# Design review: an antibody Fv against arsenate reductase

The starting design was an antibody Fv that sat across a helical patch and the neighbouring loops of arsenate reductase from Pseudomonadota. All complexes described here were modelled, and the binding outcomes are predictions drawn from them, not measurements.

Target: MYILYGIKNCDSVKKARSWLDKHALAYQFHDFRVDGLDRELVQTFMIKGDWEVLLNKRSTSWRQLDDTQKTDLNAEKAAALLLANPTLVKRPVLDAGENFFIGFNAETYQTLL

Starting design: VH: QVQLVESGGGVVQPGRSLRLSCAASGFTFSDYSMHWVRQAPGKGLEWVALIVYIAGWQYYADSVKGRFTISRDNSKNTVYLQVNTLRAEDTALYYCARSPKQEPGKFRGYLAYWGQGTLVTVSS VL: QSVLTQPPSVSAAPGQMVTISCSGSSSILRLYYVSWYQHLPGTAPKLLIYDNNKRPSGIPDRFSGSKSGTSVTLGITGLQTGDEADYYCGTNEERPIRLVFGGGTKLTVL

Backbone model:
């Protein structure tokens, strides 16, 4: 059972769900607004994923951070930012166990087949 | 050559504490997560604890949670296991082991490199 | 009690073949790769198989691993007396992140 994380009405999340459904891949959906984003989940994302990719620098939340929050980034600082600002997480995140995907890309998702 | 050497085992009474050490060499220590695994006499392998390379985040088996603390000192290439409030069932050979280097997008949880172990005996 | 179950023992003559099974919950075994370890008395455990079926350098091809759905096995062909050891399957769980080992299988080479 895969876990797809994101926000229900996000366009990229809808694309990922459609792709998984089309290929009959079973998954559970985890909505950050309903099911939450806690410290253990952020740490899991940081351990399994690339934190530089996970941190959505194109979001409104990123642009609203002050300059001291954006300088000298490392994994620990990024984890603190993500925990405090869940909308900074690039969506969707697909946890397929040994494989972990940040953002929807049909080409990279192809490795699941 | 990757090398892991455990030390600090011994005979101790129940309720006492011990600090195990694992000295690492032959690789860039700070890039790797490190594990402790133990084997009690006549029993199988039991995973004990993990300290990840990111920010030193720590994870424990339920059997030791609250009593054991894993830590690392990257300047000394050493991982530690502080074993507190020891019980008879903690008697075991304690191994240090190294995870594979984590690659983004692929989680890998096998142990290719192991030390020889250090023996902890808890007896009255 | 281990969450991964293995037969307690297996035996065969030199030159023959054995298989060792590893079973556990479908939710873990469908998601995570399985590894296998050989543990000879007086030595450190040795990785035999990773990523279900891959051999590290130096492991002969008479050792093989397979995982099909939740069916997990280690195969050893051309048995030698030096193969007499304990064998463990292992895998990962997440949240919390941890390793889990099977209870072990003692191989006797008669």
């Amino acid at each position: 059972m895969y876990i797809l994380y994101g926000i229900k009405n996000c366009d990229s999340v809808k694309k990922a769900r459609s792709w998984l459904d089309k290929h009959a891949l079973a998954y559970q959906f985890h909505d950050f607004r309903v099911d939450g984003l806690d410290r253990e989940l952020v740490q899991t994302f940081m351990i399994k994923g690339d934190w530089e990719v996970l941190l959505n620098k194109r979001s409104t939340s990123w642009r609203q951070l002050d300059d001291t929050q954006k300088t000298d980034l490392n994994a620990e600082k990024a984890a603190a930012l993500l925990l405090a600002n869940p909308t900074l997480v690039k969506r969707p995140v697909l946890d397929a166990g040994e494989n972990f995907f940040i953002g929807f890309n049909a080409e990279t998702y192809q490795t699941l087949l | 050559q990757v090398q892991l050497v455990e030390s600090g085992g011994g005979v101790v009474q129940p309720g006492r504490s011990l600090r195990l050490s694992c000295a690492a060499s032959g690789f860039t220590f700070s890039d790797y997560s490190m594990h402790w695994v133990r084997q009690a006499p006549g029993k199988g392998l039991e995973w004990v604890a993990l300290i990840v390379y990111i920010a030193g985040w720590q994870y424990y088996a339920d059997s030791v949670k609250g009593r054991f603390t894993i830590s690392r000192d990257n300047s000394k290439n050493t991982v530690y296991l502080q074993v507190n409030t020891l019980r008879a069932e903690d008697t075991a050979l304690y191994y240090c082991a190294r995870s594979p280097k984590q690659e983004p997008g692929k989680f890998r949880g096998y142990l290719a490199y192991w030390g020889q172990g250090t023996l902890v005996t808890v007896s009255s | 009690q281990s969450v991964l179950t293995q037969p307690p023992s297996v035996s065969a003559a030199p030159g023959q073949m054995v298989t060792i099974s590893c079973s556990g919950s479908s939710s873990i075994l469908r998601l995570y790769y399985v590894s296998w370890y050989q543990h000879l008395p007086g030595t450190a455990p040795k990785l035999l198989i990773y990523d279900n079926n891959k051999r590290p350098s130096g492991i002969p091809d008479r050792f093989s691993g397979s995982k099909s759905g939740t069916s997990v096995t280690l195969g050893i062909t051309g048995l030698q007396t030096g193969d007499e050891a304990d064998y463990y399957c292992g895998t990962n769980e997440e949240r919390p992140i941890r390793l889990v080992f099977g209870g072990g299988t003692k191989l006797t080479v008669l």

Numbering is sequential along each chain. Binder residues are marked VH or VL, and unmarked residues are the target's.

CDR-H2 covered the helical patch at Q43, M46, I47, E76 and A79. CDR-H3 formed backbone hydrogen bonds with K48, E98 and F100. CDR-L1 lay against Y2, G97 and E98, while CDR-L3 reached D38, L41 and I47. Each variant was compared with its parent, the best design up to that point.

## 1. VH Y59->V and VL R95->M

VH Y59->V with VL R95->M was likely a setback for predicted binding, and the parent stayed. Valine lost the tyrosine's hydrogen bond to Q43 and hardly reached I47. Methionine still touched L41 but could not replace the salt bridge to D38. Either loss could have mattered.

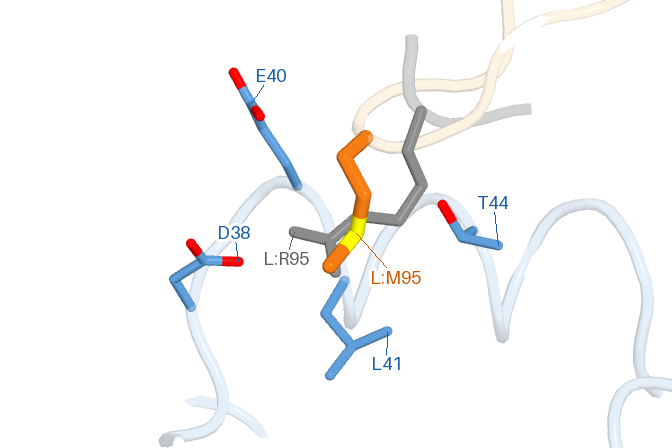
VL R95->M near D38, E40, L41 and T44, with the old side chain gray, the new one orange and target residues blue. Each close-up shows one of several predicted models, with close polar atoms joined by dashes; the text follows the consensus of the predictions, so the two can differ.

## 2. VL Y33->L and VL I97->V

With VL Y33->L and VL I97->V, the modelled binder appeared to bind less tightly, so both were dropped. Leucine still lay against E98, but the backbone hydrogen bond to it disappeared. The shorter valine only grazed I47, which also lost contact with VH I54.

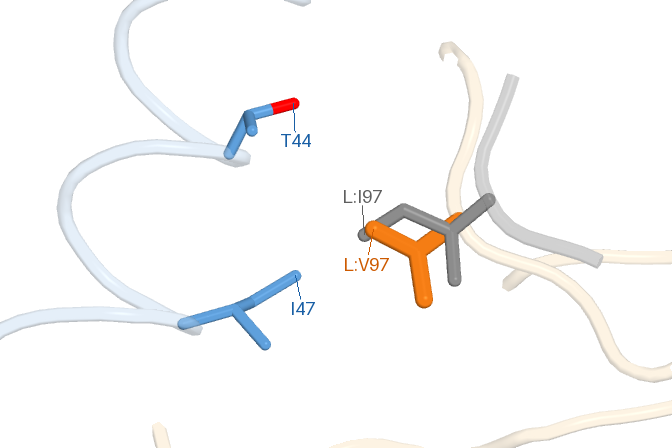
VL I97->V beside T44 and I47.

## 3. VH R108->K and VL E94->D

Introducing VH R108->K and VL E94->D improved predicted binding, and this variant became the parent. Both mutations preserved charge at positions with no stable target contact, and afterwards only the lysine brushed E98. VL Y32 gained a hydrogen bond to K48, which hinted at an indirect effect, but the mutated residues' own contacts did not explain the gain.

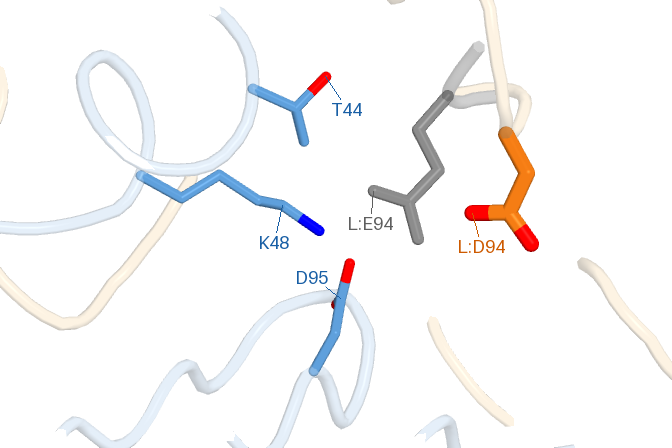
VL E94->D with T44, K48 and D95.

## 4. VL L31->S and VL Y33->S

Following VL L31->S and VL Y33->S, the binder was predicted to bind more strongly, and both were carried forward. VL S31 traded packing against M1, Y2 and A96 for a hydrogen bond to the M1 backbone. VL S33 replaced packing against E98 with a side-chain hydrogen bond. Both kept their backbone bonds to E98. Small hydroxyl groups plausibly suited these polar partners, though neither serine was tested alone.

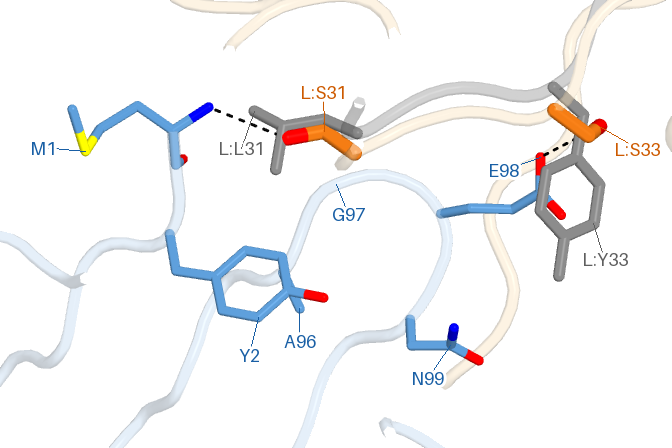
VL L31->S and VL Y33->S among M1, Y2, A96, G97, E98 and N99.

## 5. VL R30->G and VL P96->R

The computed verdict on VL R30->G and VL P96->R was reduced binding, and the parent stood. Glycine gave up the arginine's contacts with Y2 and A26, including a hydrogen bond to the A26 backbone. VL R96 formed a salt bridge with E40, which proline had only skimmed. That apparently did not offset the losses, which included the contact between VH F107 and I47.

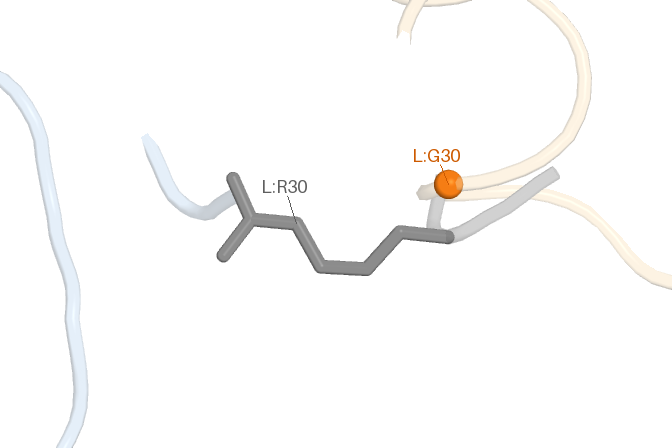
VL R30->G, with the old binder laid onto the new pose and no target residue close enough to draw.

## 6. VH F107->L and VL R30->S

For predicted binding, VH F107->L with VL R30->S was roughly neutral, and neither was kept. Leucine lost the ring's contact with I47 but retained K48 and the backbone bond to E98. Serine left Y2 and A26 and hydrogen-bonded to the M1 backbone, perhaps compensating.

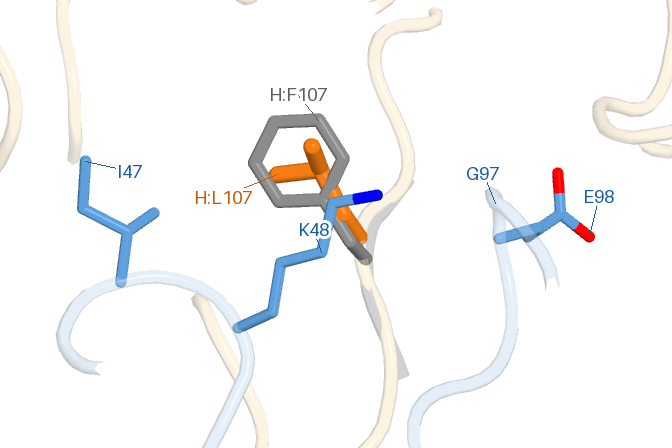
VH F107->L beside I47, K48, G97 and E98.

## 7. VL Y32->R and VL D51->G

VL Y32->R with VL D51->G was likely a large setback for predicted binding and was discarded. The tyrosine had hydrogen-bonded to K48 and rested against G97 and E98. Arginine instead put a positive charge beside K48, and VH F107 lost its backbone bond to E98. Glycine removed a negative charge near E98, but any relief seemed outweighed.

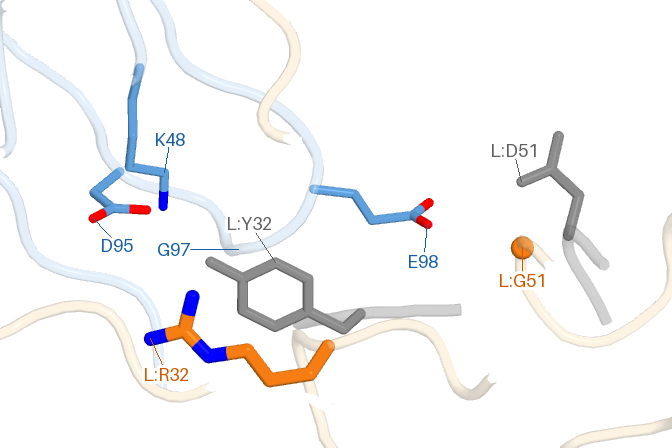
VL Y32->R and VL D51->G near K48, D95, G97 and E98.

## 8. VH P104->V and VL Y32->S

With VH P104->V and VL Y32->S, the modelled binder appeared to hold the target less tightly, and the parent remained. Valine touched G49 where proline had touched D50. Serine kept none of the tyrosine's contacts, probably for lack of reach. The pose shifted, and VH G105 lost its backbone bond to F100.

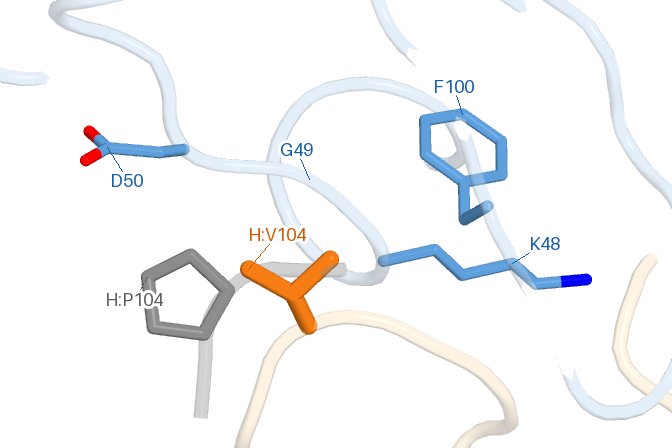
VH P104->V with K48, G49, D50 and F100.

## 9. VL R30->S and VL Y32->R

Introducing VL R30->S and VL Y32->R brought a steep decline in predicted binding, and neither was retained. Serine lost Y2 and A26, while arginine again exchanged the hydrogen bond to K48 for a like-charge encounter. Because the same serine had been tolerated in variant 6, repulsion from K48 was the likelier cause.

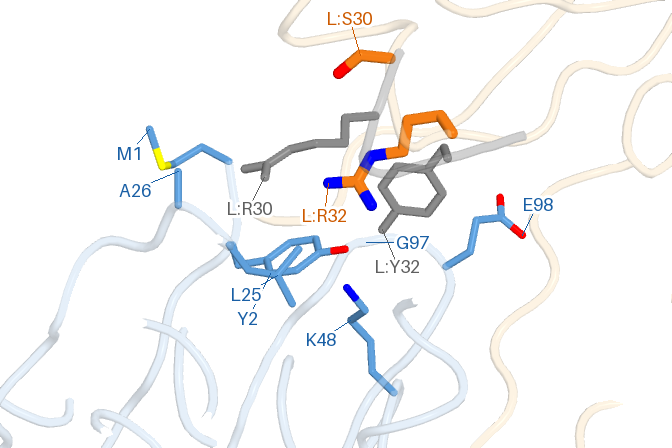
VL Y32->R and VL R30->S with M1, Y2, A26, K48, G97 and E98.

## 10. VL R30->G and VL S33->T

Following VL R30->G and VL S33->T, the binder was expected to bind about as strongly as before, so the parent stayed. Threonine preserved both hydrogen bonds to E98 and added packing there. Glycine lost A26 and most contact with Y2, suggesting that those contacts were dispensable or offset here.

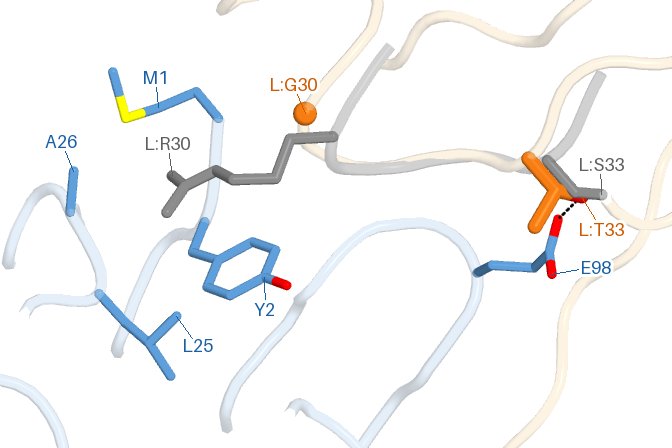
VL R30->G and VL S33->T with M1, Y2, L25, A26 and E98.

## 11. VH W57->Y and VL S31->Y

The computed verdict on VH W57->Y and VL S31->Y was essentially unchanged binding, and neither was adopted. VH Y57 still covered Q43, M46 and I47 but missed A79. VL Y31 kept the bonds to M1 and E98 and added packing against M1 and Y2. Elsewhere, gains by VH I54 may have balanced losses by VL S27 and VL R30.

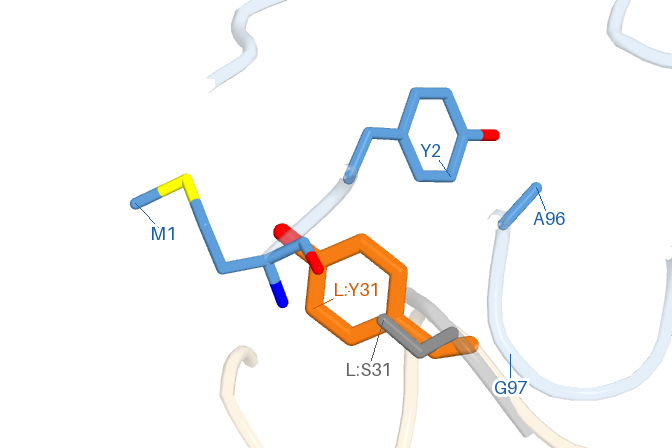
VL S31->Y beside M1, Y2, A96 and G97.

## 12. VL Y32->R and VL S33->F

For predicted binding, VL Y32->R with VL S33->F was severely detrimental, and the parent stood. Arginine once more sat close to K48, and phenylalanine lay against E98 without either of the serine's hydrogen bonds. VH G105 also lost its backbone bonds to K48 and F100. VL Y32->R had now fared very poorly with three different partners, which pointed to its charge as a shared problem.

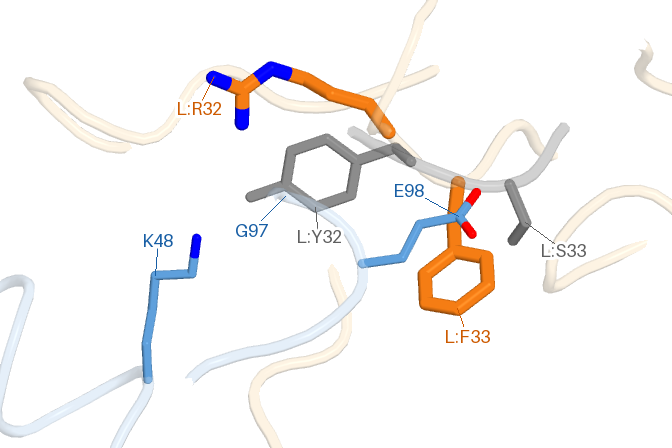
VL Y32->R and VL S33->F near K48, G97 and E98.

## 13. VH Y59->I and VH G105->K

VH Y59->I with VH G105->K was likely a step back in predicted binding and was dropped. Isoleucine scarcely reached I47, which the tyrosine had covered, and VH W57 lost I47 too. Lysine kept the glycine's backbone bonds and added contacts with G49, F100 and I102, but neighbouring VH K106 lost its hydrogen bond to N99. Either mutation could have been responsible.

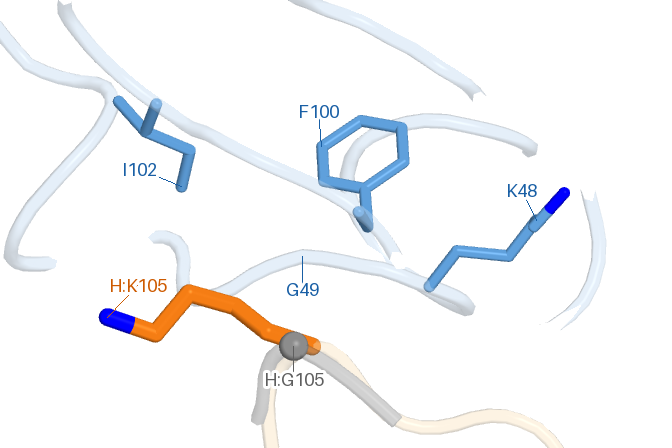
VH G105->K among K48, G49, F100 and I102.

## 14. VH P104->K and VL S31->L

With VH P104->K and VL S31->L, the modelled binder appeared to bind about as tightly, and the parent was retained. Lysine stayed against D50 and added a salt bridge to it. Leucine exchanged the M1 hydrogen bond for packing against Y2, A96 and G97, while VL S27 and VL R30 lost hydrogen bonds. These changes may have cancelled out.

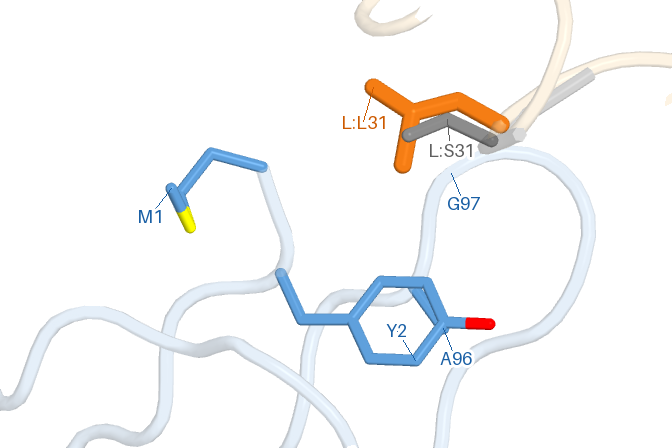
VL S31->L beside M1, Y2, A96 and G97.

## 15. VH A55->L and VL I97->L

Introducing VH A55->L and VL I97->L improved predicted binding, and this variant became the parent. VH L55 reached A75 as well as the alanine's partner, E76, and VL L97 stayed against I47. Nearby, VH Y53 gained packing against I47 and a hydrogen bond to its backbone, and VH I54 met M46. Fuller coverage of the helical patch plausibly explained the pair's advantage.

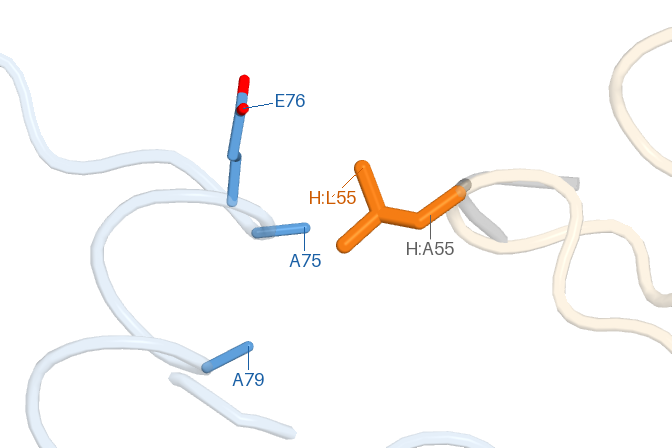
VH A55->L beside A75, E76 and A79.

## 16. VH W57->L and VH Y59->Q

Following VH W57->L and VH Y59->Q, the binder was predicted to bind more weakly, and both were rejected. Leucine kept Q43 but lost M46, I47 and A79. Glutamine lost I47 and the hydrogen bond to Q43. VH Y53 and VH I54 also came away from I47, suggesting that the aromatic pair had helped to seat the loop.

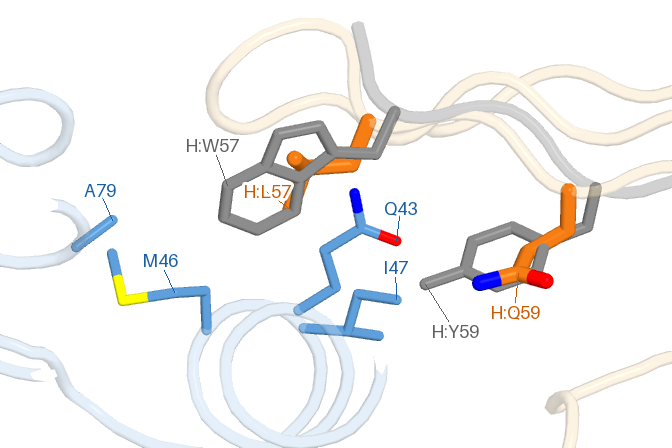
VH W57->L and VH Y59->Q with Q43, M46, I47 and A79.

## The final design and what the target favored

Variant 15 was the best overall, with predicted binding far better than at the start. It carried VH A55->L, VH R108->K, VL L31->S, VL Y33->S, VL E94->D and VL I97->L.

Final design: VH: QVQLVESGGGVVQPGRSLRLSCAASGFTFSDYSMHWVRQAPGKGLEWVALIVYILGWQYYADSVKGRFTISRDNSKNTVYLQVNTLRAEDTALYYCARSPKQEPGKFKGYLAYWGQGTLVTVSS VL: QSVLTQPPSVSAAPGQMVTISCSGSSSILRSYSVSWYQHLPGTAPKLLIYDNNKRPSGIPDRFSGSKSGTSVTLGITGLQTGDEADYYCGTNEDRPLRLVFGGGTKLTVL

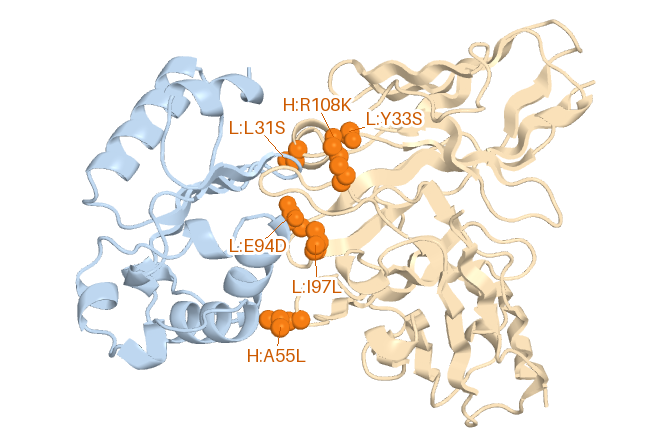
The whole final complex, with the target pale blue, the binder pale orange and side chains that differ from the start as orange spheres.

On the helical patch around I47, the predictions favored broad hydrophobic coverage: an aromatic ring at VH 57, tyrosine at VH 59, and leucines at VH 55 and VL 97.

Around K48 and E98, they favored hydrogen bonds, supplied by tyrosine at VL 32, serine or threonine at VL 33, and the backbones of VH 105, VH 107 and VL 31. The final model also showed salt bridges from VH K108 to E98 and from VL D94 to K48. Side-chain choice seemed freer at VL 30 and VL 31.

Since mutations came in pairs, these preferences remain inferences. The predictions argued most strongly against arginine at VL 32, beside K48. They also disfavored variants that shrank that tyrosine to serine, removed the ring at VH 59, or put leucine or phenylalanine at VL 33.